Designing an antibody Fv against Blumeria hordei thioredoxin

The site on this thioredoxin posed a problem of mixed chemistry. Around the active-site motif, a tryptophan and prolines offered nonpolar surface, while the neighbouring loops presented charged side chains and backbone groups that are costly to bury without a hydrogen-bonding partner. All structures and binding effects described here were computed, and none was measured.

Target sequence: MVIHTITSLDGYRELVRNHERVVVQFTADWCGPCKTIAPKLQELSEEFKNIHFTSANVDHSLDLCAEFNIKSIPSFIAVKNGNKNGHIVGGSYSSLRQIIEDLARP

Starting design: VH: EVQLVESGGGLVQPGGSLRLSCAASGFTFSSSRMSWVRQAPGKGLEWVSLIASSSFISYADSVKGRFIISRDNSKNTLYLQMNSLRAEDTAVYYCARAQDDGSMDVWGQGTTVTVSS VL: DIQLTQSPSFLSASVGDRVTITCRASQGIDNALAWYQQKPGKAPKLLIYGASKLQSGVPSRFSGSGSGTEFKLTISSLQPEDFATYYCQQGFIFPRFTFGQGTRLEIK

The predicted pose of the binder on its target:
Amino acid sequence: MVIHTITSLDGYRELVRNHERVVVQFTADWCGPCKTIAPKLQELSEEFKNIHFTSANVDHSLDLCAEFNIKSIPSFIAVKNGNKNGHIVGGSYSSLRQIIEDLARP
Amino acid sequence: EVQLVESGGGLVQPGGSLRLSCAASGFTFSSSRMSWVRQAPGKGLEWVSLIASSSFISYADSVKGRFIISRDNSKNTLYLQMNSLRAEDTAVYYCARAQDDGSMDVWGQGTTVTVSS
Amino acid sequence: DIQLTQSPSFLSASVGDRVTITCRASQGIDNALAWYQQKPGKAPKLLIYGASKLQSGVPSRFSGSGSGTEFKLTISSLQPEDFATYYCQQGFIFPRFTFGQGTRLEIK
Repeated sequence: MVIHTITSLDGYRELVRNHERVVVQFTADWCGPCKTIAPKLQELSEEFKNIHFTSANVDHSLDLCAEFNIKSIPSFIAVKNGNKNGHIVGGSYSSLRQIIEDLARP
Repeated sequence: EVQLVESGGGLVQPGGSLRLSCAASGFTFSSSRMSWVRQAPGKGLEWVSLIASSSFISYADSVKGRFIISRDNSKNTLYLQMNSLRAEDTAVYYCARAQDDGSMDVWGQGTTVTVSS
Repeated sequence: DIQLTQSPSFLSASVGDRVTITCRASQGIDNALAWYQQKPGKAPKLLIYGASKLQSGVPSRFSGSGSGTEFKLTISSLQPEDFATYYCQQGFIFPRFTFGQGTRLEIK
């Protein structure tokens, strides 16, 4: 699996210090739309090897959800050099792909 | 039998507050996502708020900052604290159980909130 | 947020007719669409979920179809008790649910 789990804000901070390009998916075990987009995110993680793909469960990540004001799922945050580079809400593959392509640029 | 019963509606002046309750029975309340949906007189349905867990609570923009959703799992009860009420908050308020796909398979009969001077 | 537009807003038909109500979404929502029936003074009742799946206890004359941006609710043989308002609802962005404006169905 190329999608890594994070559970805390401290874990997120360590991640972005060690990786130039990070994507964080906010999800839940009970979220139907999240399950629908999951195979596409897996495919993207295999295509864009210069990006570190991660997942946060909203039921177990209170401080991380609060930091990013996550009120809807699935949600995706793109981070480049420790700075927020993009944010989408909902499971649109075309929007997700666009934000990831933008993140991958040099 | 799965059942939801709302209470706490009434007549209130603008700027006032009300607390709605929704008593649940016949299912495992603590593991369920619960929602409030309202319907203004003669109008369609509007999603108001949802609670899944202490870490995941969400509000429609029209009520954010004024309404507080909460639950007491030991009492199988969902709440909606409504503050700073406005005329446009006048509606029948339903509690509903949300499924994983966002459909709402169980609804209460509703409680009426009227906000008028 | 995702807008849902129903057509027609009002429909009058005879007992036994085949009736179709359409719901269009402002963006693709896969199959994350539900249909509800609401009679005057009553709570909504779930008819169809996942665009096409019949809720338990709902008569088989009700069916749903569609995916992406266009969805239909069909009543294959209209009965007198089907007089109601019908709403579509999307669950694609959880939990920012939106509903169509409603379709009022009257029986001639």

Numbering is sequential along each chain. Binder residues always carry VH or VL, and residues without a prefix belong to the target. At the start, the VH loops gathered around W30 and reached D59 and K71, while CDR-L3 lay against S72, I73 and G91. Each variant was made from the best design so far, the working design, and compared with it.

1. The first variant carried VH D100I in CDR-H3. The aspartate had packed against W30 and made a backbone-to-backbone hydrogen bond with G32. On this prediction, the substitution would make binding much weaker. No reliable pose emerged. Isoleucine retains the same backbone groups, so the loop may have depended on the aspartate's polar side chain for its shape or placement.

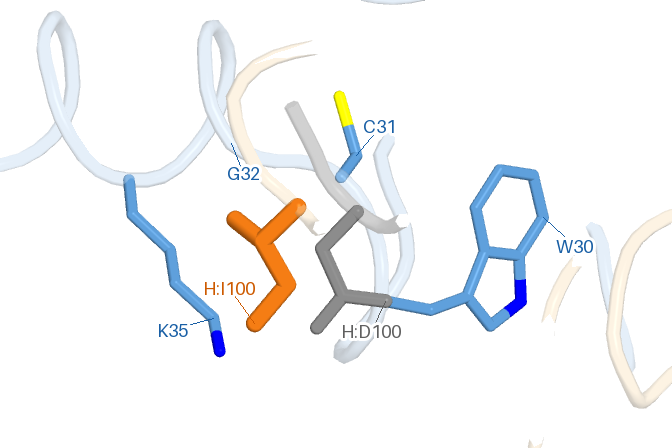
VH D100I near W30, G32 and K35, with the old side chain in gray, the new one in orange and target residues in blue. Dashes in these pictures mark polar contacts in a single prediction; some don't hold up in repeat predictions, and the text doesn't count them.

2. VH F56Y was paired with VL P95Q. The CDR-H2 phenylalanine had lain against W30, V58, K71, S72 and I73, and the CDR-L3 proline against S72. When both were introduced, predicted binding was greatly weakened. The complex could not be placed with confidence. Either the added hydroxyl or the loss of proline's backbone restraint could have been responsible.

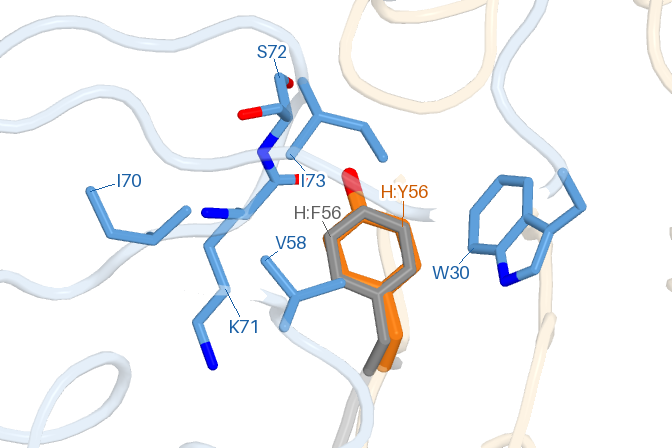
VH F56Y, laid onto the earlier design's pose, with W30, V58 and I70 to I73.

3. Next came VH R33Q with VH S58N. The CDR-H1 arginine had packed on W30, and the CDR-H2 serine had hydrogen-bonded to the K71 backbone. With this pair adopted, the binder was predicted to bind more tightly, and the variant became the working design. The glutamine still met W30. The asparagine kept the backbone bond, packed against K71 and added a hydrogen bond to S72. Its longer reach plausibly helped, although the two substitutions were not tested separately.

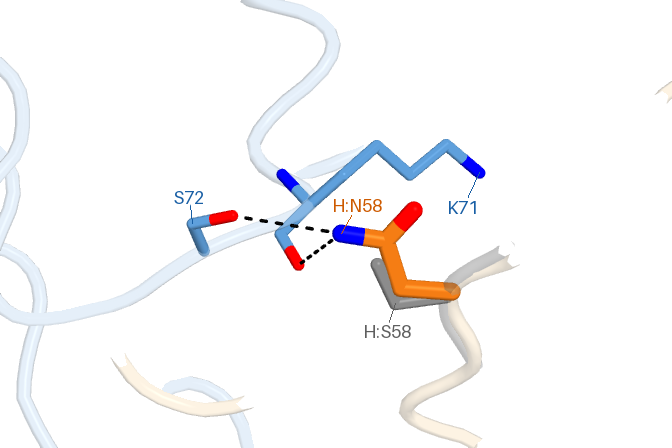
VH S58N beside K71 and S72.

4. VL P95R replaced the proline that rested on S72. With this substitution, the modelled hold on the target loosened sharply, and no dependable pose remained. The proline ring probably helped set the turn of CDR-L3, a job that a long, flexible, charged side chain would do poorly.

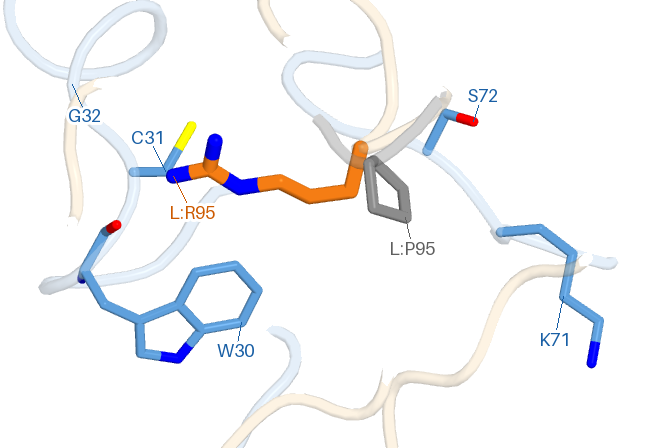
VL P95R, laid onto the earlier design's pose, near W30, K71 and S72.

5. VH Q33R restored the original arginine, alongside VH S54R in CDR-H2. The glutamine had packed on W30, while the serine lay against D59 and hydrogen-bonded to it. For predicted binding, the pair was essentially inconsequential, and the working design stood. VH R33 packed on W30 again, VH R54 found no steady partner despite the nearby carboxylate, and VH N58 stopped packing on K71. Both positions may have been tolerant, or opposing effects may have cancelled.

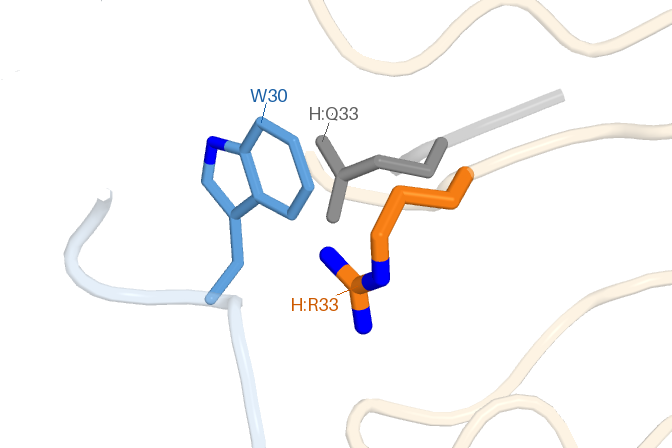
VH Q33R beside W30.

6. VH F56Y was then made alone, at a ring that touched W30, V58, K71 and S72 in the working design. The calculation indicated much weaker binding. Tyrosine kept only W30 and V58, VH N58 lost its packing on K71 and its bond to S72, and VL I93 left G90. New contacts, including a bond from VH Q33 to the W30 backbone, did not compensate. The hydroxyl was probably hard to accommodate here, and it could by itself have accounted for variant 2.

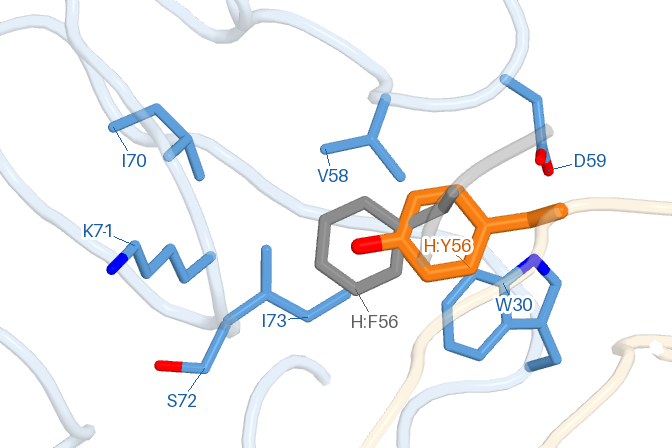
VH F56Y among W30, V58, D59 and I70 to I73.

7. VH D100V was combined with VL F92W. Besides contacting W30 and G32, the aspartate by now formed a salt bridge with K35, while the CDR-L3 phenylalanine covered G91 and S92. When these substitutions were introduced, computed binding fell steeply and the pose became uncertain. Valine could not have paired with K35, but the larger indole might also have been at fault.

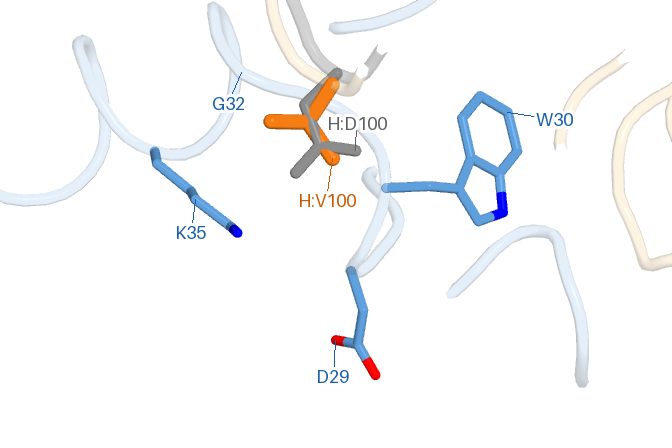
VH D100V near D29, W30, G32 and K35.

8. VH D100F put an aromatic ring in place of the same aspartate, the partner of W30, G32 and K35. This variant was expected to bind far more loosely, and it gave no trustworthy pose. Since isoleucine had fared similarly, the position seemed to need a small polar or acidic group more than extra nonpolar surface near W30.

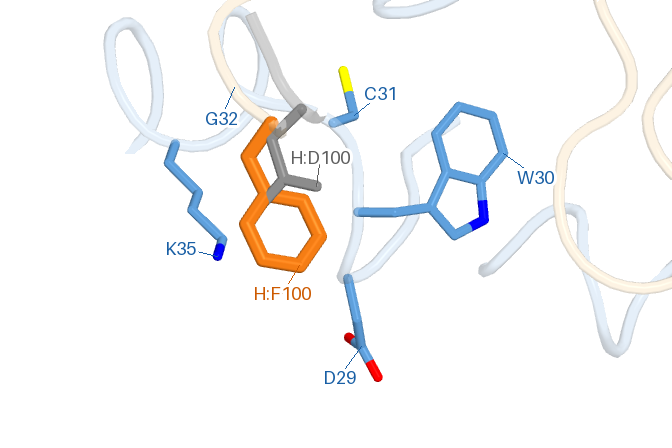
VH D100F beside D29 to G32 and K35.

9. VL F92S removed the ring that lay over G91 and S92. The predicted hold on the target loosened greatly. Serine merely grazed P33, I73 and P74, and VH N58 lost its packing on K71. Glycine leaves the backbone open to a broad side chain, and serine was presumably too small to cover that surface.

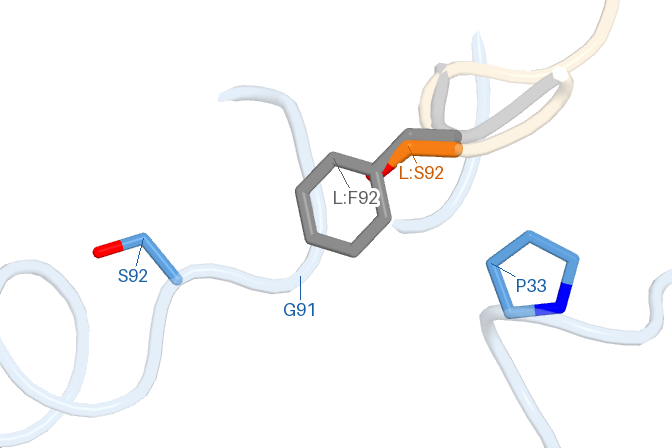
VL F92S with P33, G91 and S92.

10. VL D30S changed a CDR-L1 aspartate that only brushed T36. In the model, the substitution was harmful to binding. Serine made equally faint contact with T36, so the contacts did not explain the loss. An effect on loop shape or longer-range electrostatics was possible.

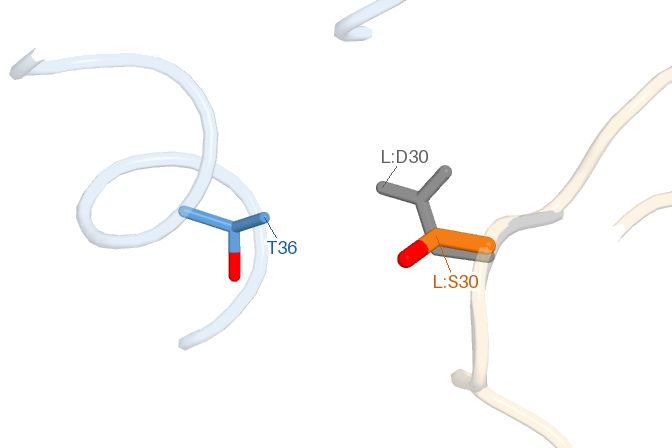
VL D30S near T36.

11. VL R96L replaced a CDR-L3 arginine that had scarcely reached S72. On this prediction, the substitution would make binding stronger, and it was carried into the working design. Leucine packed against S72. A compact nonpolar side chain probably fitted better, and avoided the cost of partly burying a charge with no acidic partner on the target.

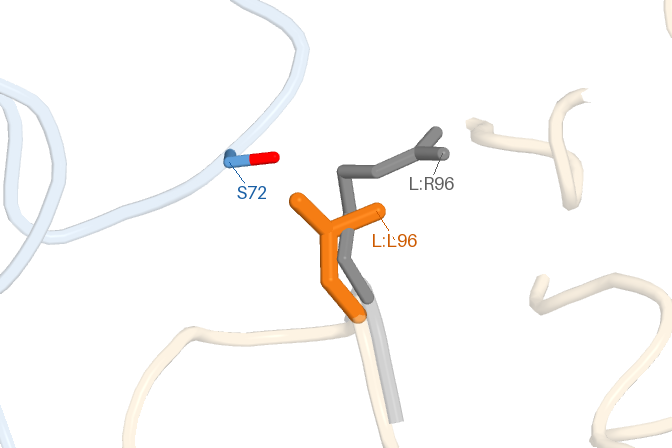
VL R96L beside S72.

12. VL F94I altered a CDR-L3 residue that packed on W30 and made a backbone-to-backbone hydrogen bond with I73. When it was introduced, predicted binding improved, and this variant became the working design. Isoleucine kept the I73 bond but packed on P33 instead. VH Q33 gained a hydrogen bond to the W30 backbone, and VH S53 took over from VH S54 in bonding to D59. The shape of isoleucine may have let the neighbouring loops settle better around W30.

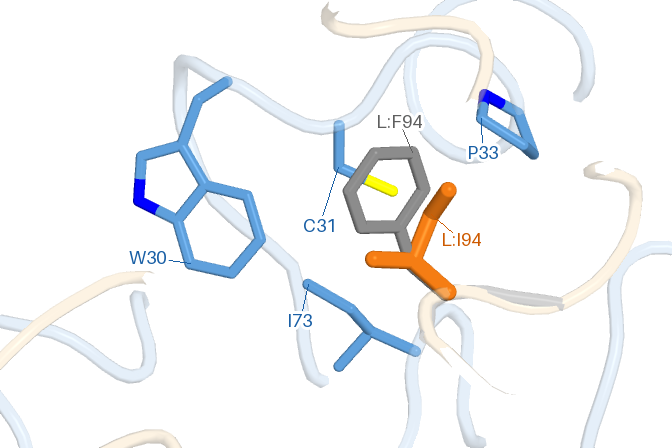
VL F94I among W30, C31, P33 and I73.

13. VL F92I and VL I93S changed adjacent residues, which had packed on G91 and on V89 and G90, respectively. With both adopted, the binder was computed to bind far more loosely. VL I92 still packed on G91 and added a backbone bond to it, while VL S93 hydrogen-bonded to S72 and left V89 and G90. VL I94 gained contact with W30, and VH N58 lost its packing on K71. The new bonds apparently could not repay the lost nonpolar cover, though neither substitution could be singled out.

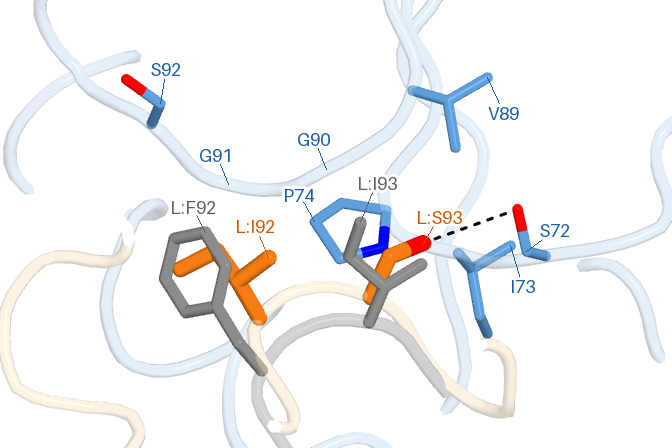
VL F92I and VL I93S with S72 to P74 and V89 to S92.

14. VL G91S was made together with VL I94V. The glycine had lightly touched P33, and the isoleucine had packed on P33 and bonded to the I73 backbone. With this pair, the modelled hold loosened. Those contacts all persisted, and VL F92 even gained packing on S92, so they offered no explanation. Valine may have filled the space less well, or serine may have strained a turn suited to glycine.

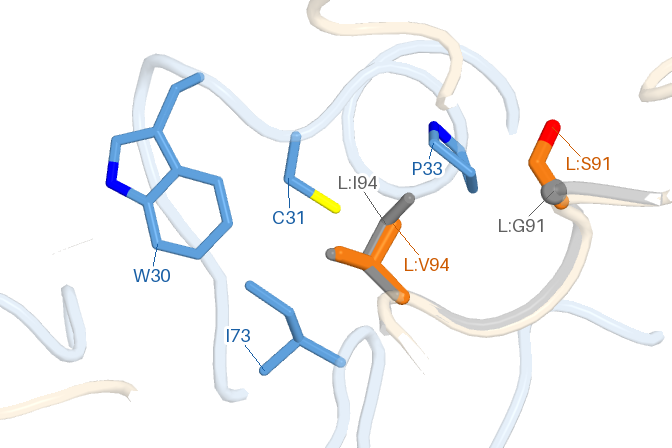
VL I94V and VL G91S with W30, C31, P33 and I73.

15. VH Q33L accompanied VL P95Q. The glutamine had packed on W30 and hydrogen-bonded to its backbone, and the proline had sat against S72. For predicted binding, the combination was very harmful, leaving no credible pose. Leucine's side chain could not supply that hydrogen bond, but variant 4 suggested that losing the proline might have been enough.

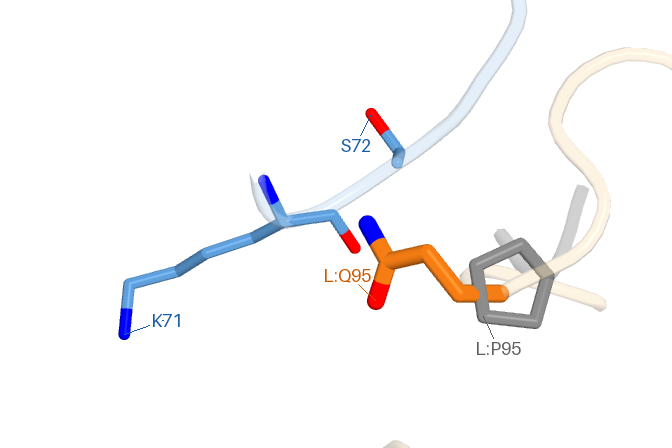
VL P95Q near K71 and S72.

16. VL I94L swapped one isomer for another at the residue that packed on P33 and bonded to the I73 backbone. The prediction was for much weaker binding. Leucine kept both interactions and also reached W30 and C31, so lost contacts were not the cause. Like the original phenylalanine, it branches farther from the backbone than isoleucine does, and it may have crowded the active-site loop.

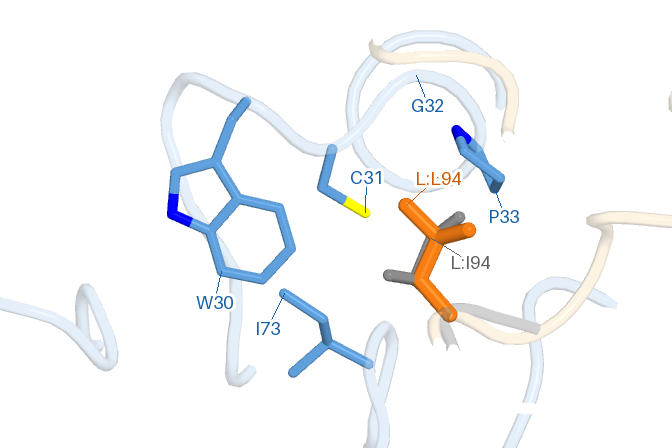
VL I94L beside W30 to P33 and I73.

17. VH F56L replaced the ring that spanned W30, V58, K71, S72 and I73. When leucine was introduced, computed binding was weakened. It retained W30, K71 and I73 but lost V58 and S72. VH Q33 also lost its bond to the W30 backbone, although VH N58 bonded to S72 and VL F92 reached S92. Taken with the tyrosine result, this suggested a site best filled by a flat, wholly nonpolar ring.

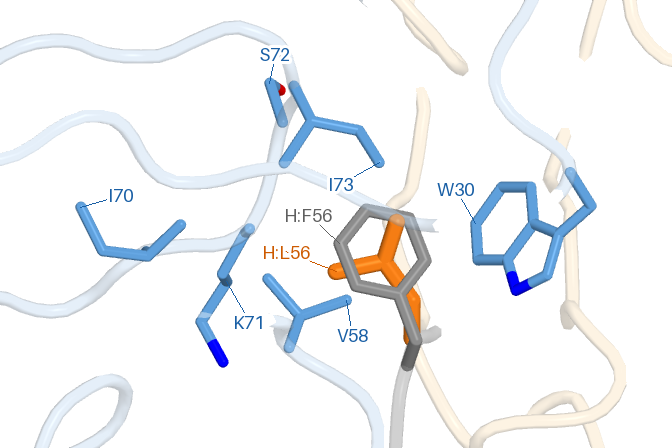
VH F56L among W30, V58 and I70 to I73.

18. VL I93E was paired with VL P95K. The isoleucine had packed on V89 and G90, and the proline on S72. With these substitutions, the binder was expected to bind far more loosely, and no convincing pose was found. A carboxylate would suit the V89 surface poorly, and lysine removed the proline's restraint, but their effects could not be separated.

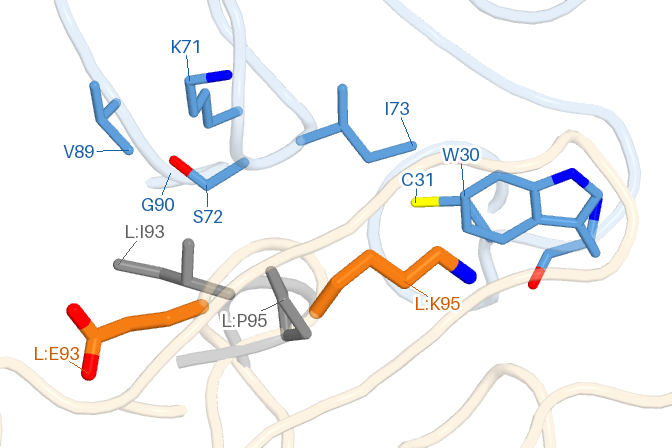
VL I93E and VL P95K, laid onto the earlier design's pose, with K71 to I73, V89 and G90.

The best design overall was variant 12, which carried VH R33Q, VH S58N, VL R96L and VL F94I. Its interface was modelled with confidence, and its predicted binding was far better than that of the starting design.

Final design: VH: EVQLVESGGGLVQPGGSLRLSCAASGFTFSSSQMSWVRQAPGKGLEWVSLIASSSFINYADSVKGRFIISRDNSKNTLYLQMNSLRAEDTAVYYCARAQDDGSMDVWGQGTTVTVSS VL: DIQLTQSPSFLSASVGDRVTITCRASQGIDNALAWYQQKPGKAPKLLIYGASKLQSGVPSRFSGSGSGTEFKLTISSLQPEDFATYYCQQGFIIPLFTFGQGTRLEIK

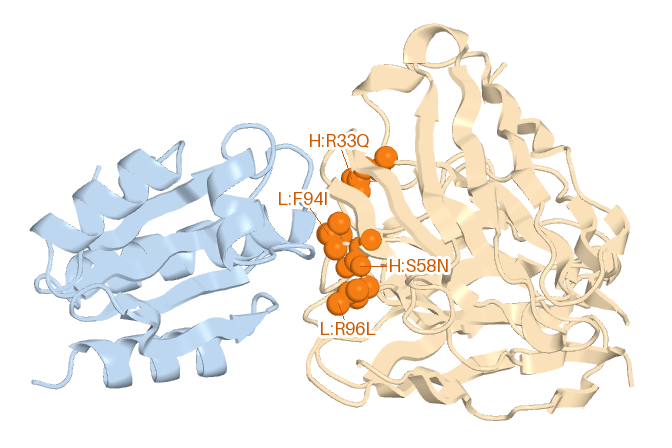
The final complex, with the target in pale blue, the binder in pale orange and side chains that differ from the start as orange spheres.

For this target, the predictions favored closely fitted nonpolar side chains supported by a few polar anchors. In VH, that meant phenylalanine at 56 between W30, V58 and the K71 to I73 loop, and aspartate at 100 beside G32 and K35. Glutamine at VH 33 and asparagine at VH 58, favored as a pair, bonded to the W30 and K71 backbones, while serine at VH 53 met D59. In VL, the preference was for phenylalanine at 92 over G91, isoleucine at 93 against V89 and G90, and isoleucine at 94 against P33 with its backbone bonded to I73. Proline at VL 95 and leucine at VL 96 covered S72, and aspartate at VL 30 was worth keeping despite its slight contact.

The predictions argued against nonpolar replacements for VH D100, a hydroxyl or smaller side chain at VH 56, serine at VL 92, leucine at VL 94 and long polar residues in place of VL P95. Added contacts alone were a poor guide, since several variants gained them while predicted binding fell.